A proline, the first of four in a row, marks where this binding site runs from the target's strands out into a loop. The target is the histone acetyltransferase Rv0428c-like SH3 domain-containing protein, and the design is a 79-residue minibinder that faces it with helices 1 and 4.

Target: MRLPEPGRRVVVRYLLPTGQATDALGELLSADAETVVVDGKRGIERIAVADIIAAKEVPPPPAPRRRRSGSGAPPAAG

Starting binder: PSAKDMLAMIYAAKIIIDLVNPQLAKEVTFTATSPKALLKEFKSTVNKYVKKGKISKQDAKSMIEAFKDYVEEYEEEEQ

The two are predicted to dock like this:
Amino acid sequence: MRLPEPGRRVVVRYLLPTGQATDALGELLSADAETVVVDGKRGIERIAVADIIAAKEVPPPPAPRRRRSGSGAPPAAG
Amino acid sequence: PSAKDMLAMIYAAKIIIDLVNPQLAKEVTFTATSPKALLKEFKSTVNKYVKKGKISKQDAKSMIEAFKDYVEEYEEEEQ
Repeated sequence: MRLPEPGRRVVVRYLLPTGQATDALGELLSADAETVVVDGKRGIERIAVADIIAAKEVPPPPAPRRRRSGSGAPPAAG
Repeated sequence: PSAKDMLAMIYAAKIIIDLVNPQLAKEVTFTATSPKALLKEFKSTVNKYVKKGKISKQDAKSMIEAFKDYVEEYEEEEQ
């Protein structure tokens, strides 16, 4: 299993107790030999490594850069 | 969003597909220029593969929910 370091965004594909596969997407909070913890929009998910089918890092959503200048900038009539 | 931002989001969409079906991830292309348009294009693409029997309905639902969350996090962080 090839997970990045904690703090990176990941998608983890894993098996539910029903036998169905599902995906968790969010920030990787921790990963050890037994448990992976992902903090996504739907909350924190604790996923047993034994249930993981596949996992990969995804690019983070681009953090919007708030411009201090440009249209509407406070120190200049925008 | 910038073209660079859109490319990053498109790459994330392809990663989600890759975990389900790596062959399809290599074939898929996205042309959307906004996050919401990309989400619509992603849903359409995944549902197309469901009709072709390449992705299960359950996998499609999970993939769409995951990418929807990704797109919504971008929209929410744009203040």

Every structure and every effect on binding here is computed, not measured. Each trial changes the best binder so far, called the template, and its changes carry forward only if the prediction improves.

In helix 4, Tyr74 rests on the target's Pro62 and Glu77 on its Pro64. Would Tyr74Trp with Glu77Ala hurt binding? No, it should help, actually, and this becomes the template. Trp74 spans the target's Pro60, Pro61 and Pro62, while the binder's Tyr70 gives up Pro60 and Pro61. Ala77 meets Pro62 and forms a backbone hydrogen bond with the target's Arg65. A broad aromatic ring plausibly suits the prolines, though either change may contribute.

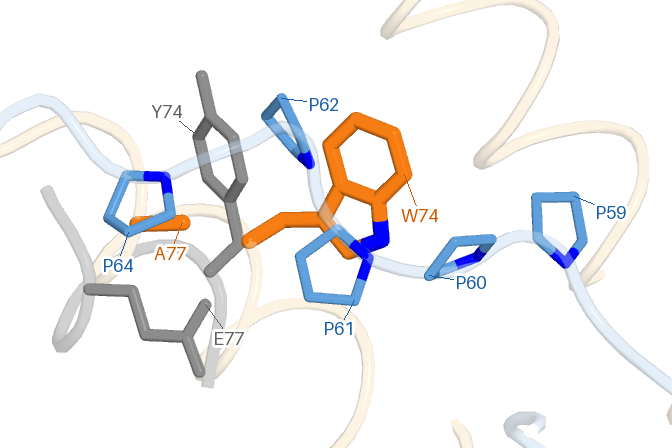
Tyr74Trp and Glu77Ala beside the target's Pro59 to Pro62 and Pro64, with old side chains gray, new ones orange and target residues blue. Only one of the repeated predictions is pictured each time, with dashes for its possible hydrogen bonds; the description keeps to bonds found in a majority of the models.

Leu19 in helix 1 nestles among the target's Val11, Arg13, Ala54, Ala55 and Lys56, and Glu65 in helix 4 grazes its Arg42. Does Leu19Met with Glu65Asp gain or lose affinity? Neither, by prediction, so the template stays. Met19 trades the target's Ala55 for Val12, and Asp65 remains marginal. A flexible, nonpolar methionine seems a fair substitute for leucine.

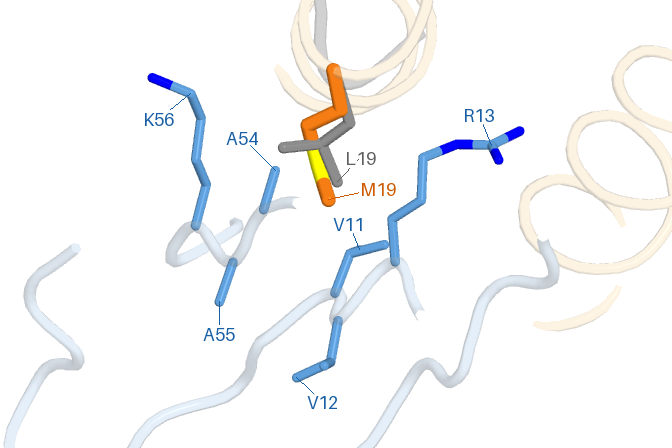
Leu19Met among the target's Val11 to Arg13 and Ala54 to Lys56.

In helix 4, Asp59 forms a salt bridge with the target's Arg13, while Ala77 meets its Pro62 and Arg65. Should we prioritize Asp59Glu with Ala77Glu? No, predicted binding falls. Glu59 keeps the bridge, but Glu77 returns to the target's Pro64, so losing alanine's contacts may be the cost.

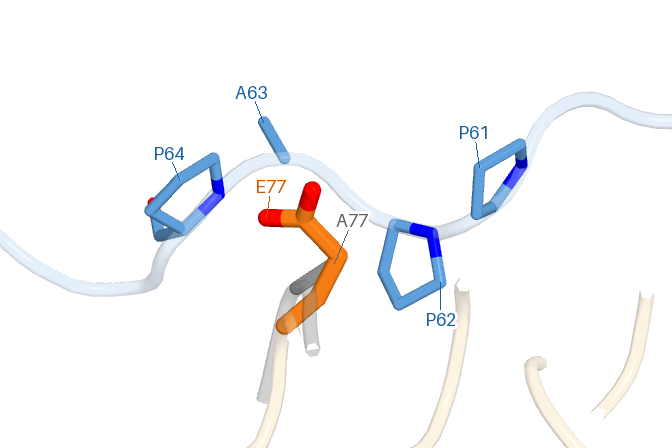
Ala77Glu beside the target's Pro61 to Pro64.

Asp69 and Glu72 in helix 4 both touch the target's Lys41, and Asp69 pairs with its Arg42. Would Asp69Asn with Glu72Gln hurt? No, the prediction shows no real effect. Both amides still reach Lys41. The Arg42 bridge goes, as does a hydrogen bond from the binder's Ser62 to the target's Thr22, suggesting that neither is essential.

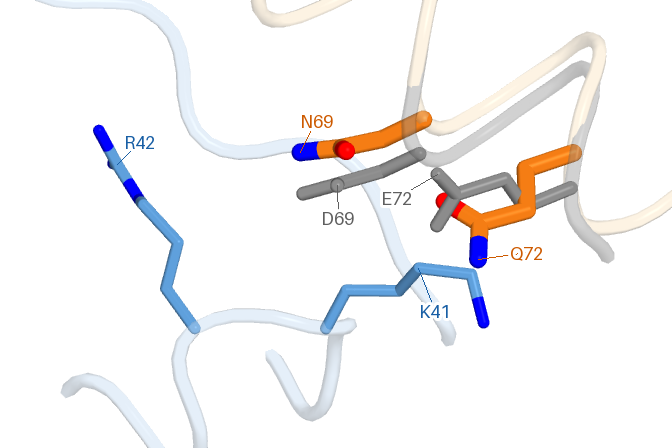
Asp69Asn and Glu72Gln beside the target's Lys41 and Arg42.

Val20 in helix 1 leans on the target's Arg13, while Glu73 in helix 4 pairs with its Arg9 and touches Lys41. Which way does affinity move with Val20Tyr and Glu73Asp? It is predicted to drop. Tyr20 keeps Arg13 and hydrogen-bonds to the target's Asp23, and Asp73 bridges both Arg9 and Lys41. These apparently useful contacts do not explain the loss.

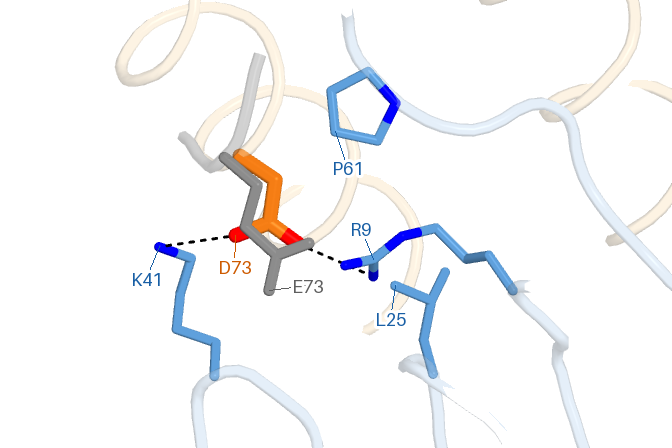
Glu73Asp among the target's Arg9, Leu25, Lys41 and Pro61.

Met63 in helix 4 just brushes the target's Asp23, and the terminal Gln79 its Arg65. Is Met63Tyr with Gln79Glu worth making? No, predicted binding falls sharply. Tyr63 only skims the target's Arg13 and Asp23, Glu79 has no lasting partner, and the binder's Glu65 gains a bridge to the target's Arg42. The ring may fit poorly, but the contacts leave the cause unclear.

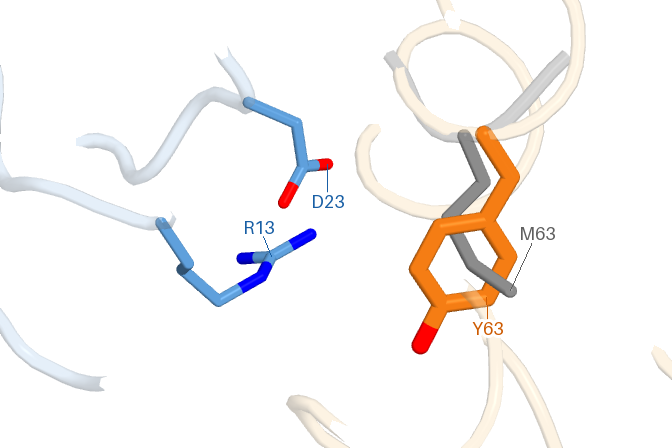
Met63Tyr near the target's Arg13 and Asp23.

Ala12 in helix 1 touches the target's Val58, and Leu19 fills the patch between its Val11 and Lys56. Would Ala12Met with Leu19Tyr weaken the hold? Yes, it is predicted to hurt badly. Met12 adds the target's Val11 and Leu25, while Tyr19 hydrogen-bonds to Asp23 and leaves Ala55 and Lys56. The binder's Asp18 loses its salt bridge and its Ser62 loses hydrogen bonds, so the added bulk probably disturbs the fit.

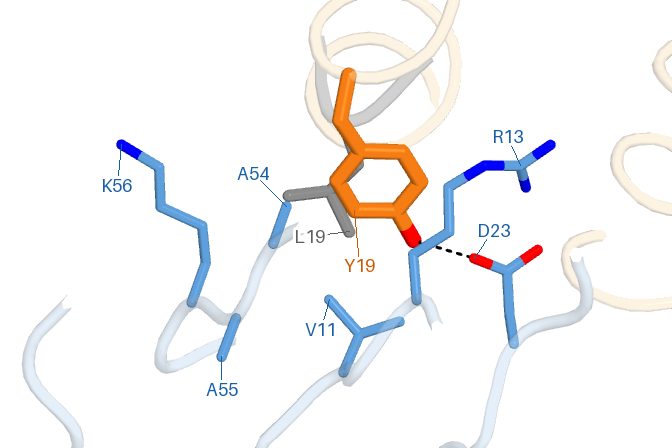
Leu19Tyr among the target's Val11, Arg13, Asp23 and Ala54 to Lys56.

Ile15 in helix 1 lies across the target's Lys56 and Val58, and Asp59 pairs with its Arg13. Does Ile15Ser with Asp59Glu raise or lower affinity? The computed affinity is far lower. Glu59 keeps its bridge, but Ser15 no longer reaches Val58, and the binder's Tyr70 and Trp74 lose contacts too. A small polar side chain likely leaves a gap in the nonpolar surface.

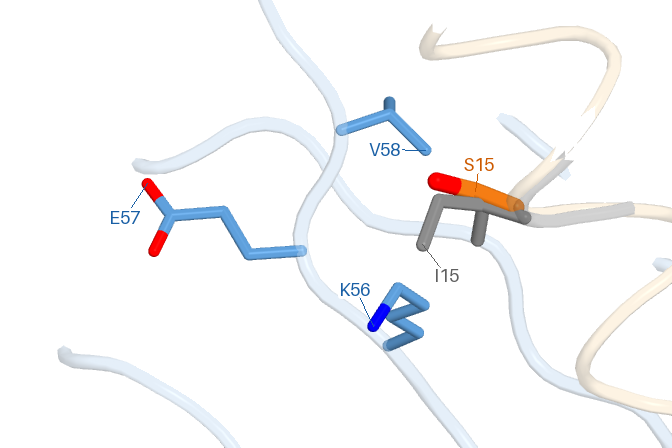
Ile15Ser beside the target's Lys56, Glu57 and Val58.

In helix 1, Ala8 touches the target's Pro59 and Asp18 pairs with its Lys56. Should Ala8Lys with Asp18Glu take priority? Yes, predicted binding rises, and both changes enter the template. Lys8 stays on Pro59, while Glu18 keeps the salt bridge and also lies against Lys56. Longer side chains may make fuller contact, though neither change is tested alone.

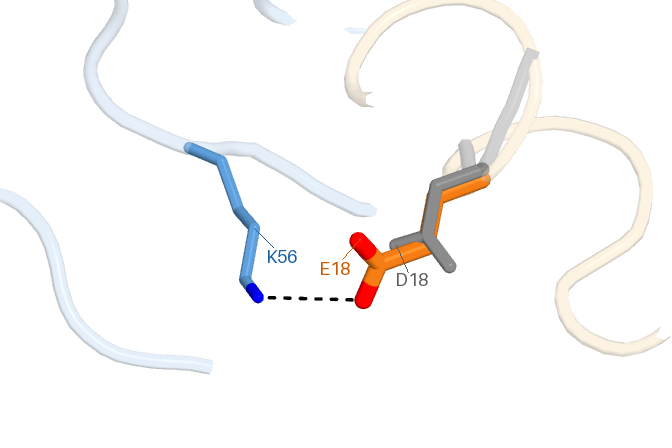
Asp18Glu beside the target's Lys56.

Tyr11 in helix 1 covers the target's Pro59, and Glu73 engages its Arg9 and Lys41. Would Tyr11Glu with Glu73Trp do harm? Yes, it is predicted to. Glu11 still touches Pro59, and Trp73 lies against the target's Arg9, Pro60 and Pro61 without a salt bridge. The new contacts may not repay the loss of a charge pair and of a ring over proline.

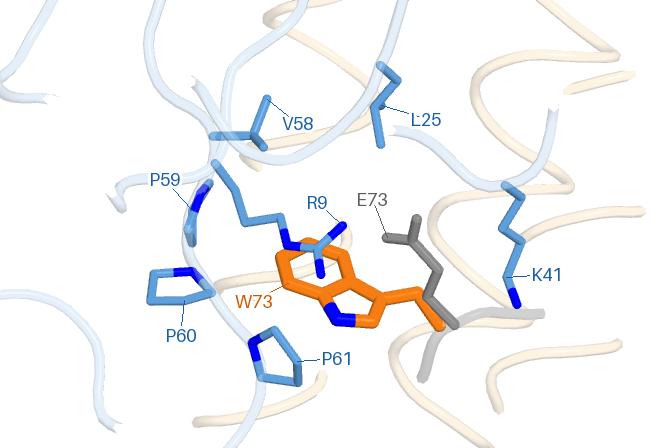
Glu73Trp among the target's Arg9, Leu25, Lys41 and Val58 to Pro61.

Glu18 pairs with the target's Lys56, and Val20 touches its Arg13. Is affinity gained or lost with Glu18Tyr and Val20Pro? The predicted loss is large. The binder can no longer be placed reliably, so there are no new contacts to read. Tyrosine cannot supply the negative charge, and proline may distort the end of helix 1.

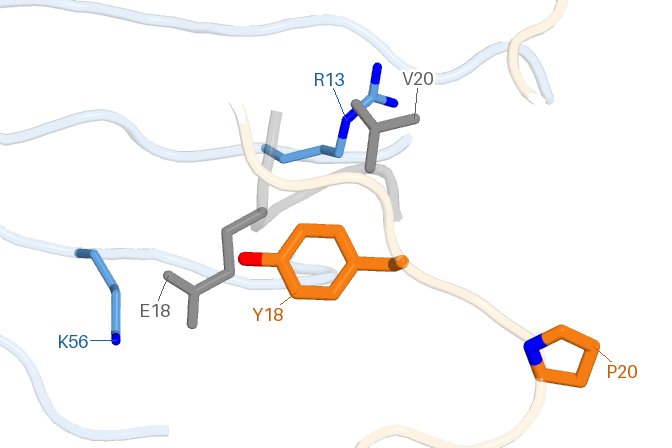
Glu18Tyr and Val20Pro, laid onto the earlier design's pose, beside the target's Arg13 and Lys56.

With Ala12 on the target's Val58 and Glu18 on its Lys56, should we pursue Ala12Ile with Glu18Gln? No, modelled binding falls steeply. Ile12 reaches the target's Val58 and Pro59, both of which the binder's Tyr70 loses, and Gln18 hardly meets Lys56. Crowding and the missing salt bridge are both plausible causes.

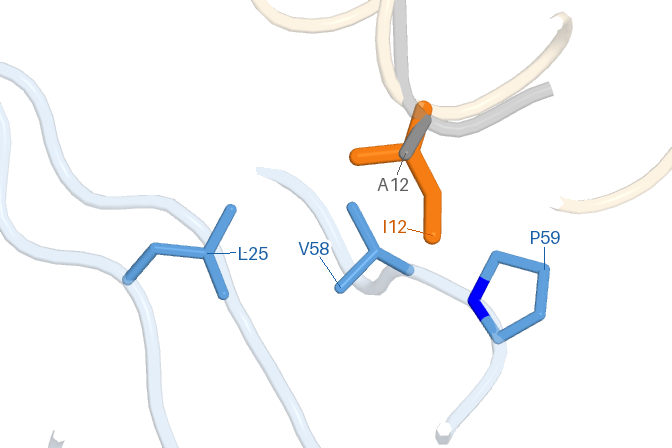
Ala12Ile beside the target's Leu25, Val58 and Pro59.

Ile15 touches the target's Lys56 and Val58. Tyr70 in helix 4 sits against its Leu25, Val58 and Pro59 and hydrogen-bonds to the Pro59 backbone. Would Ile15Gln with Tyr70Glu hurt? Yes, severely, by prediction. Gln15 adds a hydrogen bond to the backbone of the target's Glu57, and Glu70 bridges to its Arg9 but leaves Val58 and Pro59. The polar links seem poor payment for lost nonpolar packing.

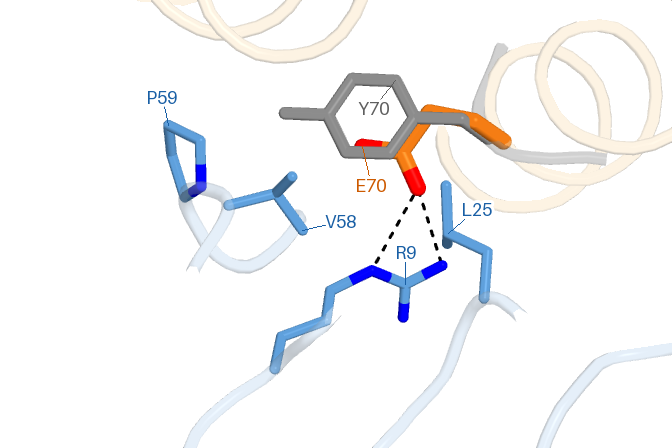
Tyr70Glu among the target's Arg9, Leu25, Val58 and Pro59.

Leu19 occupies the patch around the target's Val11, and Asp69 meets its Lys41 and Arg42. What happens to affinity with Leu19Glu and Asp69Glu? It is expected to fall. Glu69 preserves the old contacts. Glu19 gains a hydrogen bond to the backbone of the target's Lys56 but comes close to its Asp23, so repulsion and burial of a charge are likely costs.

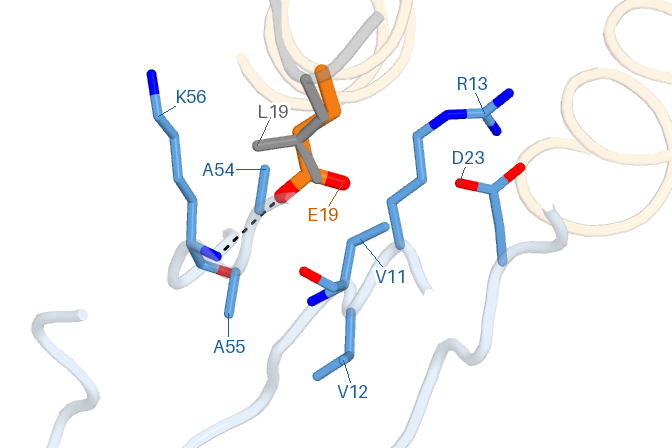
Leu19Glu among the target's Val11 to Arg13, Asp23 and Ala54 to Lys56.

Gln58 in helix 4 touches the target's Gln20, and Trp74 spans its Pro60 to Pro62. Does Gln58Glu with Trp74Tyr deserve priority? No, predicted binding declines. Glu58 stays on Gln20, but Tyr74 reaches only Pro62. Together with the first trial, this suggests that the larger ring matters.

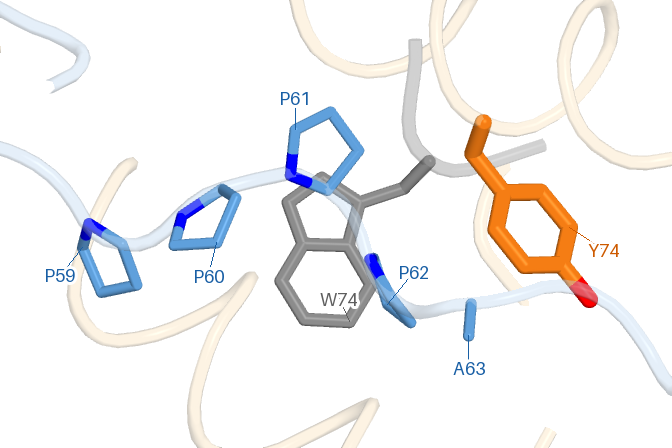
Trp74Tyr along the target's Pro59 to Ala63.

The binder's Tyr11 and Tyr70 both lie against the target's Pro59, and Tyr70 also meets its Leu25 and Val58. Would Tyr11Ile with Tyr70Lys impair binding? Yes, the predicted damage is heavy. No dependable arrangement of the complex emerges, perhaps because Pro59 loses both aromatic partners and a charge arrives at a nonpolar spot.

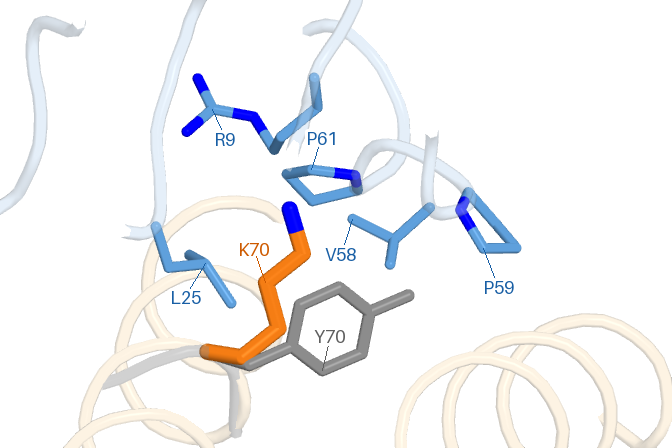
Tyr70Lys, laid onto the earlier design's pose, near the target's Arg9, Leu25, Val58, Pro59 and Pro61.

Glu65 grazes the target's Arg42, while Glu73 pairs with its Arg9 and touches Lys41. Does Glu65Arg with Glu73Asp gain or lose affinity? It is predicted to gain, and becomes the template. Asp73 bridges both Arg9 and Lys41, and the binder's Arg65 lies against Arg42 despite their like charges, as arginines sometimes do. Either could help. Glu73Asp fares worse alongside Val20Tyr, so its companion change appears to matter.

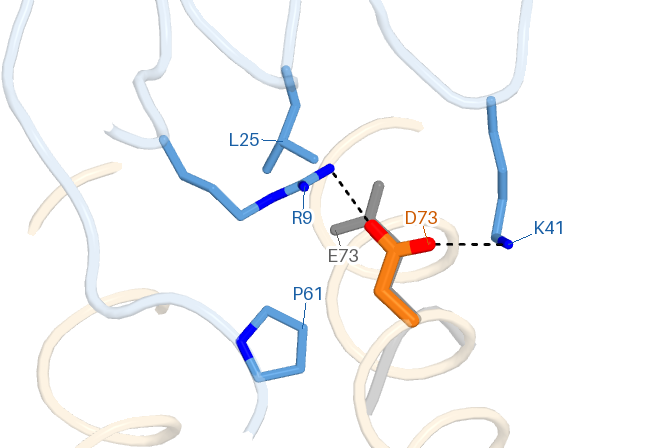
Glu73Asp with the target's Arg9, Leu25, Lys41 and Pro61.

Leu19 sits between the target's Val11 and Lys56, and Tyr70 against its Leu25, Val58 and Pro59. Should we choose Leu19Arg with Tyr70Trp? No, computed binding falls a long way, and the binder's placement becomes uncertain. Arginine may be repelled by the target's Arg13 and Lys56, while tryptophan is bulkier than tyrosine and lacks its hydroxyl.

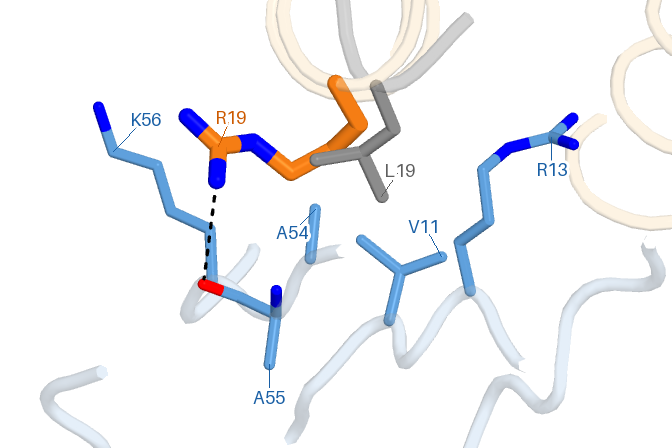
Leu19Arg among the target's Val11, Arg13 and Ala54 to Lys56.

Lys36 in helix 3 has no consistent contact with the target, and Ala66 in helix 4 skims the target's Asp23 and Leu25. Would Lys36Arg with Ala66Thr hurt? No, little effect is expected, and the template stays. Arg36 still finds no partner. Thr66 touches the target's Val11 and Asp23 while the binder's Ile16 loses Val11, possibly an even trade.

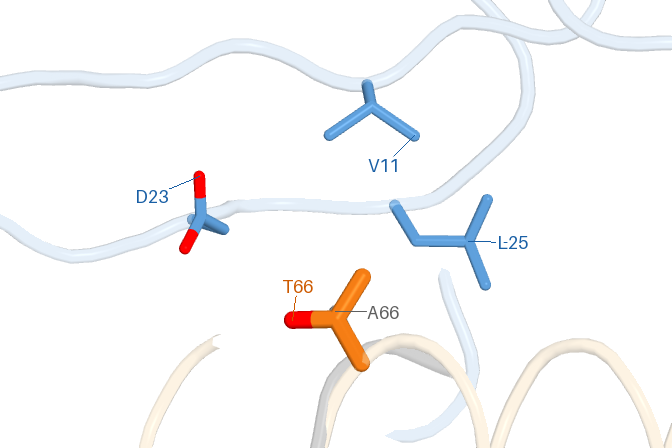
Ala66Thr beside the target's Val11, Asp23 and Leu25.

The best design overall carries Ala8Lys, Asp18Glu, Glu65Arg, Glu73Asp, Tyr74Trp and Glu77Ala. It is predicted to bind far better than the starting binder, with a confidently modelled interface.

Final binder: PSAKDMLKMIYAAKIIIELVNPQLAKEVTFTATSPKALLKEFKSTVNKYVKKGKISKQDAKSMIRAFKDYVEDWEEAEQ

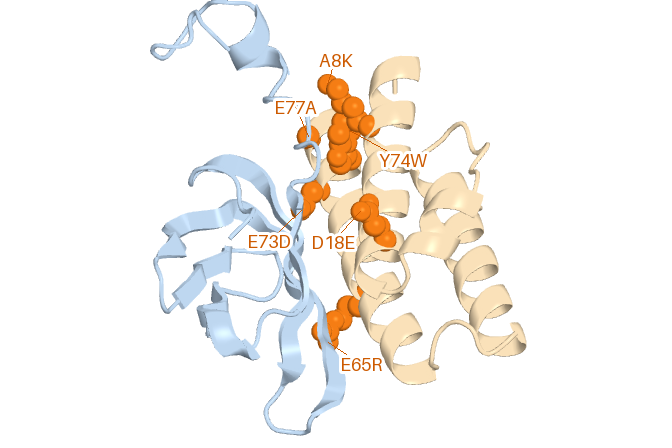
The whole final complex, with the target pale blue, the binder pale orange and side chains that differ from the start as orange spheres.

What, then, does this target want? The predictions favor a closely fitted nonpolar center. On helix 1, that means a small Ala12 and a hydrophobic Ile15 against the target's Val58, with leucine or methionine at position 19 over its strands. Along the proline loop they favor aromatic rings, with the binder's Tyr11 and Tyr70 on Pro59 and Trp74 across Pro60 to Pro62, next to a small Ala77.

Around that center, they favor acidic binder residues facing the target's basic ones: Glu18 to Lys56, Asp59 to Arg13, and Asp73 to Arg9 and Lys41. The binder's Lys8 and Arg65 accompany predicted gains, while its charges at 69 and 72 appear dispensable. The predictions disfavor bulk at binder positions 12 and 63, polar residues at 15, a charge or ring at 19, tyrosine or proline at 20, and replacing Tyr70. Because the changes come in pairs, each preference at a single position remains an inference.